# Side-chain swaps in a nanobody against a Rhodobacterales CoA-binding protein

Target, a CoA-binding protein from Rhodobacterales: MRSKSDKDLRQIFRNLNTMVMIGVSASPLKASFFVARYFVLRGVRVIPINPNYEGKELWGEKVLGKLSDVGLKTRVDIVDIFRPSVEVPMIVDDVIKNLVPLGCKTLWMQIGIKHAKAGRKSEKHGLNVIMNQCPKIEYQRLFGELRVAGFNTGIISSKIDL

Starting nanobody, numbered sequentially along its chain: QVQLVESGGGLVQAGGSLRLACIASGRTSNLKAMAWFRQAPGKEREFVAAIFLNRGITYYGESVKGRFTISRDNAKNTVYLQMNRLKPEDTAVYFCAATEILVYGGLKESDYEFWGQGTQVTVSS

Modelled complex:
Amino acid sequence: MRSKSDKDLRQIFRNLNTMVMIGVSASPLKASFFVARYFVLRGVRVIPINPNYEGKELWGEKVLGKLSDVGLKTRVDIVDIFRPSVEVPMIVDDVIKNLVPLGCKTLWMQIGIKHAKAGRKSEKHGLNVIMNQCPKIEYQRLFGELRVAGFNTGIISSKIDL
Amino acid sequence: QVQLVESGGGLVQAGGSLRLACIASGRTSNLKAMAWFRQAPGKEREFVAAIFLNRGITYYGESVKGRFTISRDNAKNTVYLQMNRLKPEDTAVYFCAATEILVYGGLKESDYEFWGQGTQVTVSS
């Protein structure tokens, strides 16, 4: 399974309007919350999936219990997975069934999450597969945000794009 | 690859209203945000309003907050600027701008990749 080039990642981000996040926390101290908020503040629709928080509202979105609850009229571009690697095969099956028909083209496993067999299955169904990376960190790196973060008037700046 | 065309400018008396429109054409499916900027004679271009097309989140410059409203019709690839209680100080060329990049706030000229030719708004006393 081949790593995505910087050119490929830039195109994935230019195509991004709607992200589904599986395993998102309602706690502002958790990485999943920080990543979701980052993209929400940049105009991305972030659809949170977590049975433990089903029915709660985060950033104007109702938390859904399962992927089949994503409305049939919703287009999805990226699914971002915050669940342990052992769960990824079942999640991939669910993504193929419920999100690929909605246009999902990218399956993104967060830092510390990787599963090569499930990744190969996802690729056979037309998905771009990214493992053990954070889309927030990759976006900041590719569009220059990390290089100047924290150096404007004592406040960490997350925005540098030319 | 994306073209922006502004319309709705003109001459109006102070206290009046105008509605600007910006129609995007070409490869518009990846547009993330659209905005209005304005430039008065002898001044730098200033931010007026922005809208994120997916979620409809809006931002306004301080000098227009409460008087101007930005809105969108995604089916028509069109963004509107409703300008109420116009003042002579609002006289400027108004430019539509758009971007395919994910930006925080959308307040800066450098956030935008595509620009229209501008439409003149003149507010007389």

All structures and binding changes were computational predictions, not laboratory measurements.

## I101D/Y104Q

In the binder's CDR3, I101 rested against target F143, and Y104 against target L41 and R42. With I101D/Y104Q, predicted binding was greatly reduced from that of the starting sequence, which remained the working design. The variant could not be placed reliably on the target. Both swaps removed nonpolar surface, a plausible cause, but their effects were not separated.

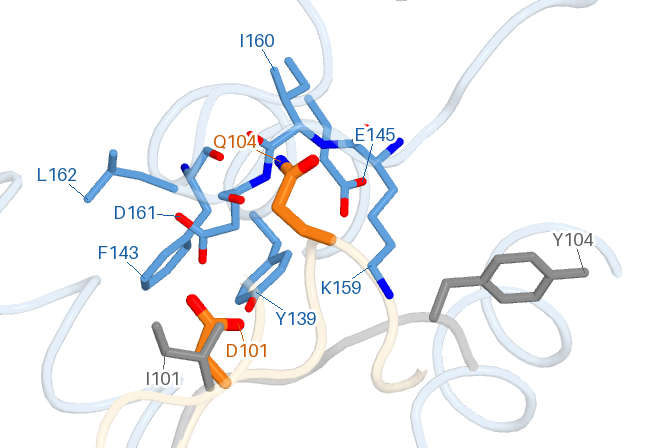
I101D/Y104Q laid onto the earlier pose near target Y139 and F143, with old side chains gray, new ones orange and target residues blue. Here and below, any dashes link polar atoms that lie close in one sampled model; the discussion ignores those that don't recur across predictions.

## N30D

N30 in CDR1 touched target R14 and N15 and hydrogen-bonded to the latter. Computed binding went down sharply with N30D, and no dependable pose emerged. Aspartate matches asparagine in size but is charged and lacks its side-chain hydrogen-bond donor, suggesting that the neutral amide mattered.

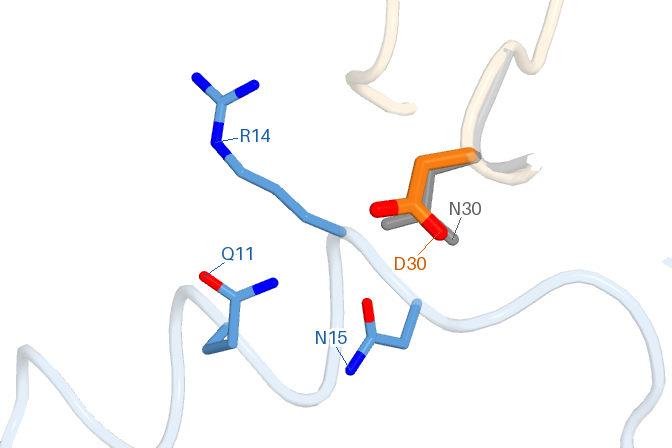
N30D laid onto the earlier pose beside target Q11, R14 and N15.

## R55M/L102Y

R55 in CDR2 contacted target G43, hydrogen-bonded to the W59 backbone and formed a salt bridge with E61. Binder L102, in CDR3, sat among target F39, R42, V44 and Y139, its backbone hydrogen-bonded to Y139. The paired swaps reduced predicted binding.

M55 lay against target G43 and R45 without arginine's polar links. Y102 kept the backbone bond, left target F39, reached L16 and G43, and hydrogen-bonded to N17 and the L16 backbone. The pose shifted, and binder N30 lost its packing against target N15. Either the missing salt bridge or the bulkier ring may have been responsible.

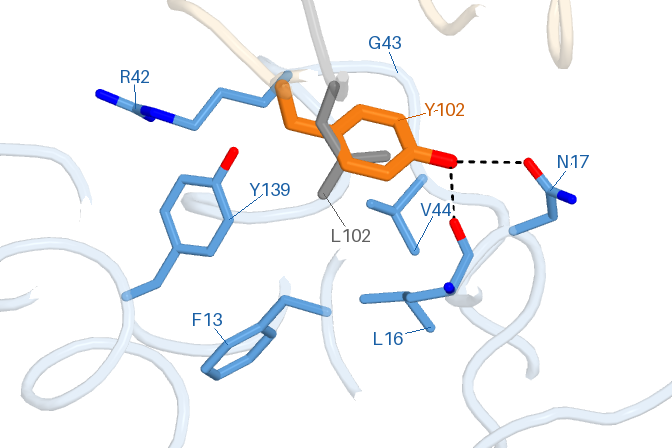
L102Y among target L16, N17, R42, V44 and Y139.

## N30S/N54R

This variant replaced binder N30, the partner of target R14 and N15, and N54 in CDR2, which hydrogen-bonded to the target's N17 backbone. Predicted binding was strongly reduced, leaving the pose uncertain. Serine may have been too short to reach N15, or arginine may have been repelled by target R45.

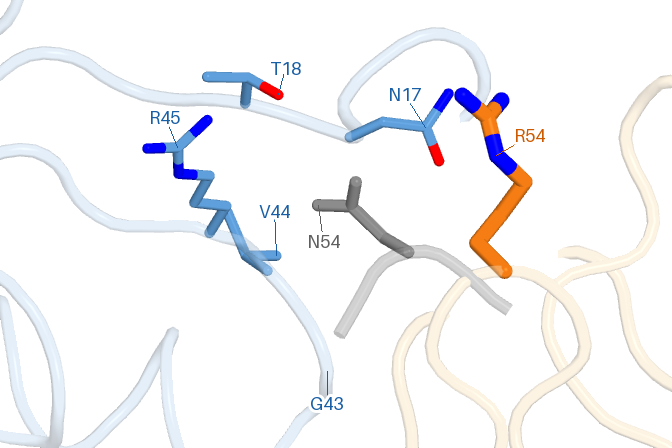
N54R near target N17, T18 and R45.

## L31S/K32E

In CDR1, L31 only grazed target N17, whereas K32 hydrogen-bonded to the backbone of target R14 and L16 and lay along L16 and N17. Computed binding went down steeply after the swaps. No trustworthy pose was obtained, but glutamate cannot donate hydrogen bonds to backbone carbonyls as lysine does, which could explain the loss.

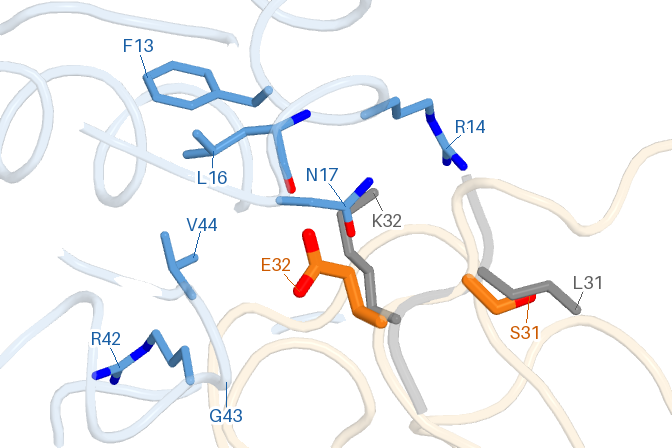
L31S/K32E laid onto the earlier pose near target R14, L16 and N17.

## K32A/Y104H

Alanine replaced binder K32, which held the target backbone, and histidine replaced Y104, which covered target L41 and R42. The result was a large reduction in predicted binding, with no reliable placement. Loss of the lysine's bonds, the smaller and more polar ring, or both may have contributed.

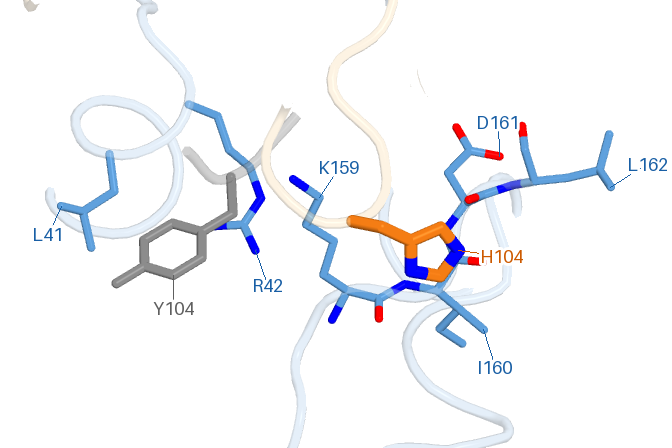
Y104H laid onto the earlier pose beside target L41 and R42.

## I57M/V103D

I57 in CDR2 made marginal contact with target V40, as did V103 in CDR3 with target L41 and R42. Predicted binding was essentially unchanged, and the swaps were not kept.

M57 stayed peripheral. D103 formed a salt bridge with target R42, touched G144 and hydrogen-bonded to the E145 backbone, but sat near that residue's like charge. In the shifted pose, binder I101 gained packing while R55 and L102 lost some, so gains and losses may have cancelled.

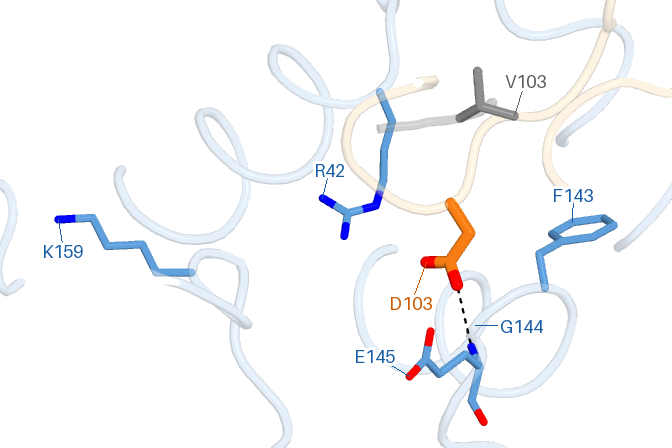
V103D with target R42, G144 and E145.

## L102F/G105N

Within CDR3, L102 nestled among target F39, R42, V44 and Y139, while G105 had no persistent contact. Swapping both sent computed binding far down, and the complex could not be modelled with confidence. As with tyrosine, a ring at 102 may have fitted poorly, although losing glycine's flexibility could also have disturbed the loop.

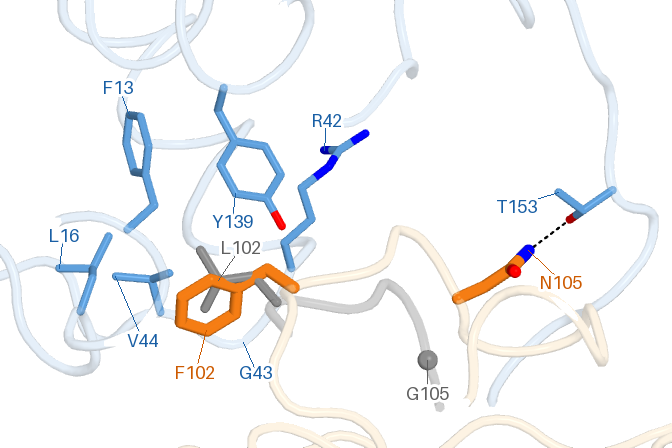
L102F/G105N near target R42, V44 and Y139.

## G106D

G106 in CDR3 made no lasting contact with the target. Predicted binding was reduced by G106D. The aspartate found no partner either, but the pose moved and binder D111 gained a salt bridge to target R147. The contacts did not explain the decline; the loop may have relied on glycine's flexibility.

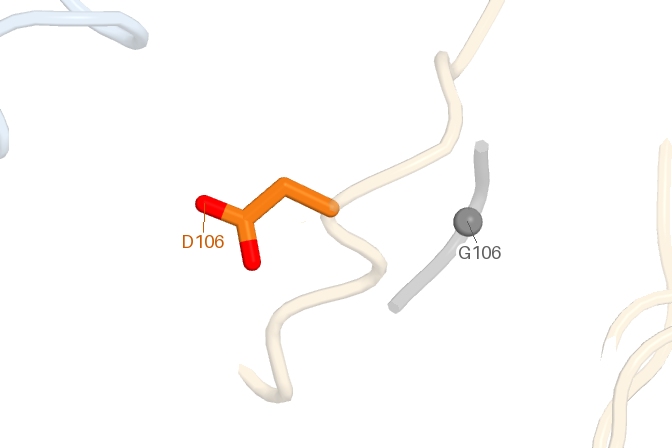
G106D with the old binder laid onto the new pose and no target residue near enough to draw.

## N54Y/I101L

Binder N54 hydrogen-bonded to the target's N17 backbone, and binder I101 touched target F143. Predicted binding was improved by N54Y/I101L, which became the working design.

Y54 lay against target N17 and R45 and hydrogen-bonded to T18, while L101 retained the contact with target F143. Binder R55 lost its bond to target W59. The ring's broader packing may have helped, but neither swap was tested alone.

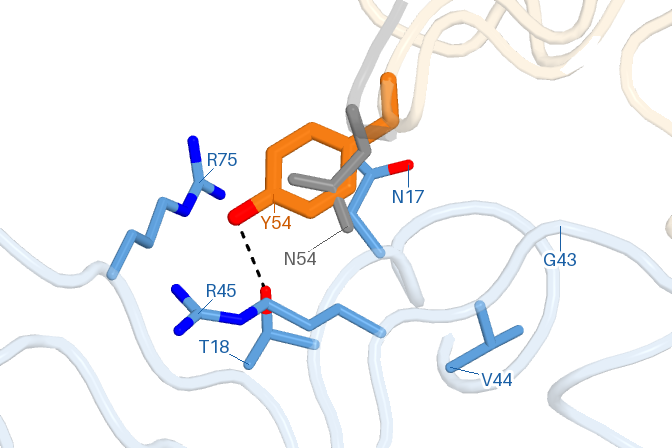
N54Y beside target N17, T18 and R45.

## Y54W/L101K

The same binder positions changed again, replacing Y54 at target N17, T18 and R45, and L101 at target F143. Computed binding went down markedly from the new working design.

W54 kept only target R45, and K101 left target F143 and merely brushed Y139. Hydrogen bonds gained by binder S29, K32 and R55 did not compensate. A charge at 101 probably suited the nonpolar patch poorly, consistent with the I101D variant, though tryptophan may also have been too large.

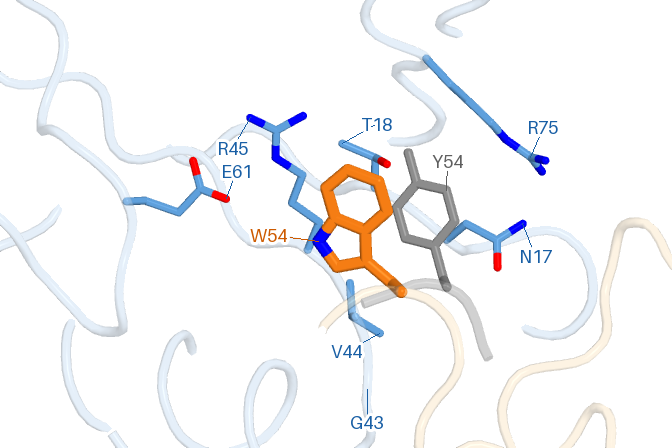
Y54W near target N17, T18 and R45.

## E113Y

E113 in CDR3 formed a salt bridge with target R14. With tyrosine there, computed binding went up, and the swap was carried forward.

The pose shifted, with Y113 against target I156 and L162. Binder N30 gained a hydrogen bond to the target's R14 backbone, and K32 gained bonds to target N17 and the L16 backbone. Nonpolar packing and a better-seated CDR1 apparently outweighed the lost charge pair.

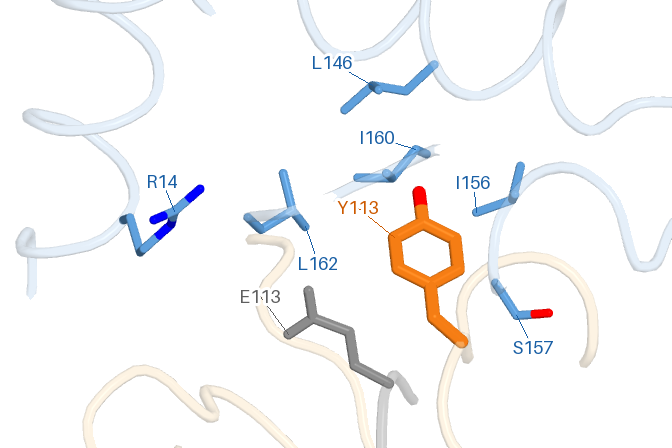
E113Y with target R14, L146, I156 and L162.

## F52L/L107E

F52 in CDR2 now leaned on target R42 and G43, while L107 in CDR3 had no stable partner. This variant improved predicted binding, and both swaps entered the working design.

L52 kept the same neighbours, E107 made no steady contact, and binder L101 gained packing against target R147. The smaller residue at 52 may have let the binder settle, but the contacts did not reveal which swap helped.

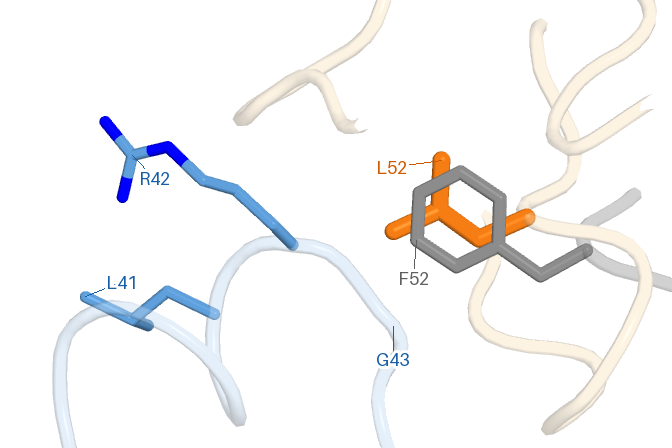
F52L beside target L41, R42 and G43.

## N30E/L52V

Binder N30 lay against target R14, hydrogen-bonding to its backbone and to N15, and binder L52 touched target R42 and G43. Predicted binding was greatly reduced when both were swapped.

E30 still touched target R14 but traded those bonds for one to Q11, and V52 reached only target G43. As the pose moved, binder L101 and Y113 lost contacts with target L146, and Y113 also left G150. The result again suggested a need for the amide at 30, although valine's shorter reach may have contributed.

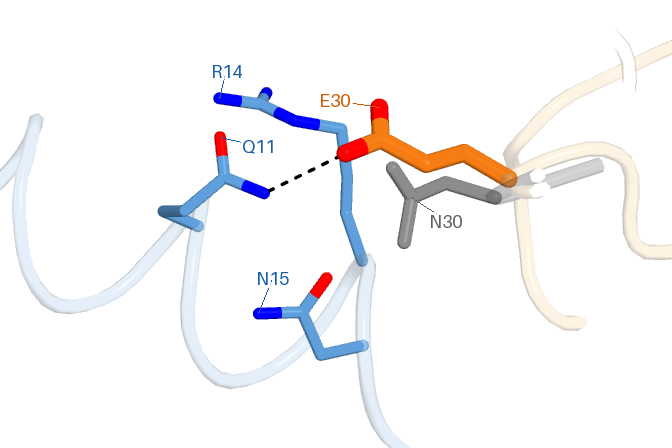
N30E with target Q11, R14 and N15.

## R27G/S110D

R27 in CDR1 had no consistent target contact, and S110 in CDR3 hydrogen-bonded to target R147. Computed binding stayed about level, so the working design was retained. D110 instead bonded through its backbone to target K159, and binder L102 lost contact with target R42. The exchange of polar contacts appeared roughly neutral.

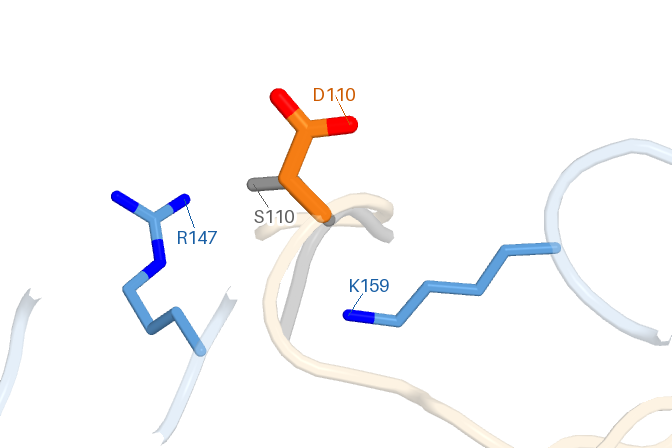
S110D with target R147 and K159.

## Y54F

Y54F removed the hydroxyl from the binder ring that contacted target N17 and R45 and hydrogen-bonded to T18. Predicted binding was practically unchanged, and tyrosine was kept. F54 touched only N17, implying that the T18 bond and R45 contact added little.

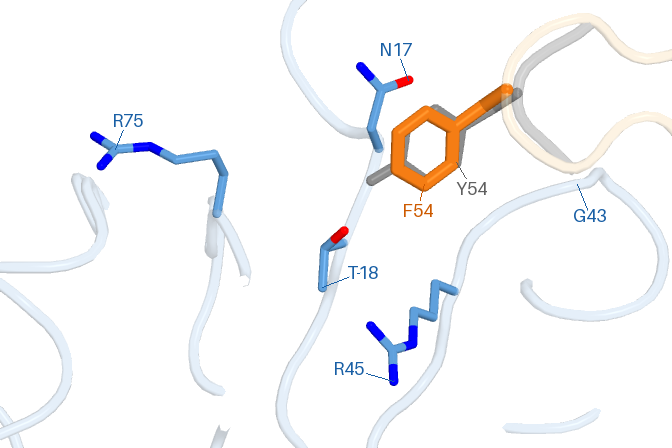
Y54F near target N17, T18 and R45.

## F52L/N54Y/I101L/L107E/E113Y

The best design combined these swaps. Its predicted binding was greatly improved over the start, and its interface was modelled with confidence.

Final sequence: QVQLVESGGGLVQAGGSLRLACIASGRTSNLKAMAWFRQAPGKEREFVAAILLYRGITYYGESVKGRFTISRDNAKNTVYLQMNRLKPEDTAVYFCAATELLVYGGEKESDYYFWGQGTQVTVSS

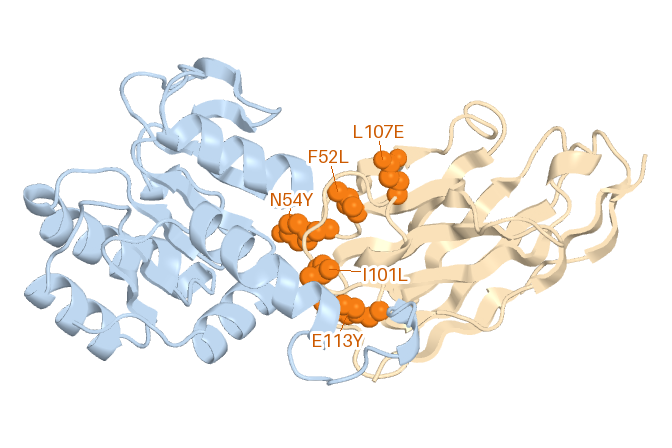
The final complex, with the target pale blue, the binder pale orange and side chains that differ from the start as orange spheres.

## What the predictions favored

In CDR1, the predictions favored the hydrogen-bond donors N30 and K32 facing the target's R14–N17 stretch. Every variant replacing either had much lower computed binding, although only N30D isolated the effect. In CDR2, they favored leucine at 52 against target R42 and G43, and tyrosine or phenylalanine at 54 against target N17, with R55 retained beside target G43 and R45.

In CDR3, the favored contacts were largely nonpolar: L101 against target F143, L146 and R147; L102 among target F39, R42, V44 and Y139; and Y104 over target L41 and R42. Tyrosine was preferred to glutamate at 113 and, in the final model, lay against target L146, R147 and G150. Binder E100 and D111 supplied salt bridges to target R14 and R147, respectively.

The target's arginines did not make added acids generally useful: aspartate at binder position 30 or 106 reduced predicted binding on its own. With less certainty, because the swaps were paired, the predictions also argued against a charge at 101, a ring at 102, smaller polar residues at 104, valine at 52, and arginine or tryptophan at 54.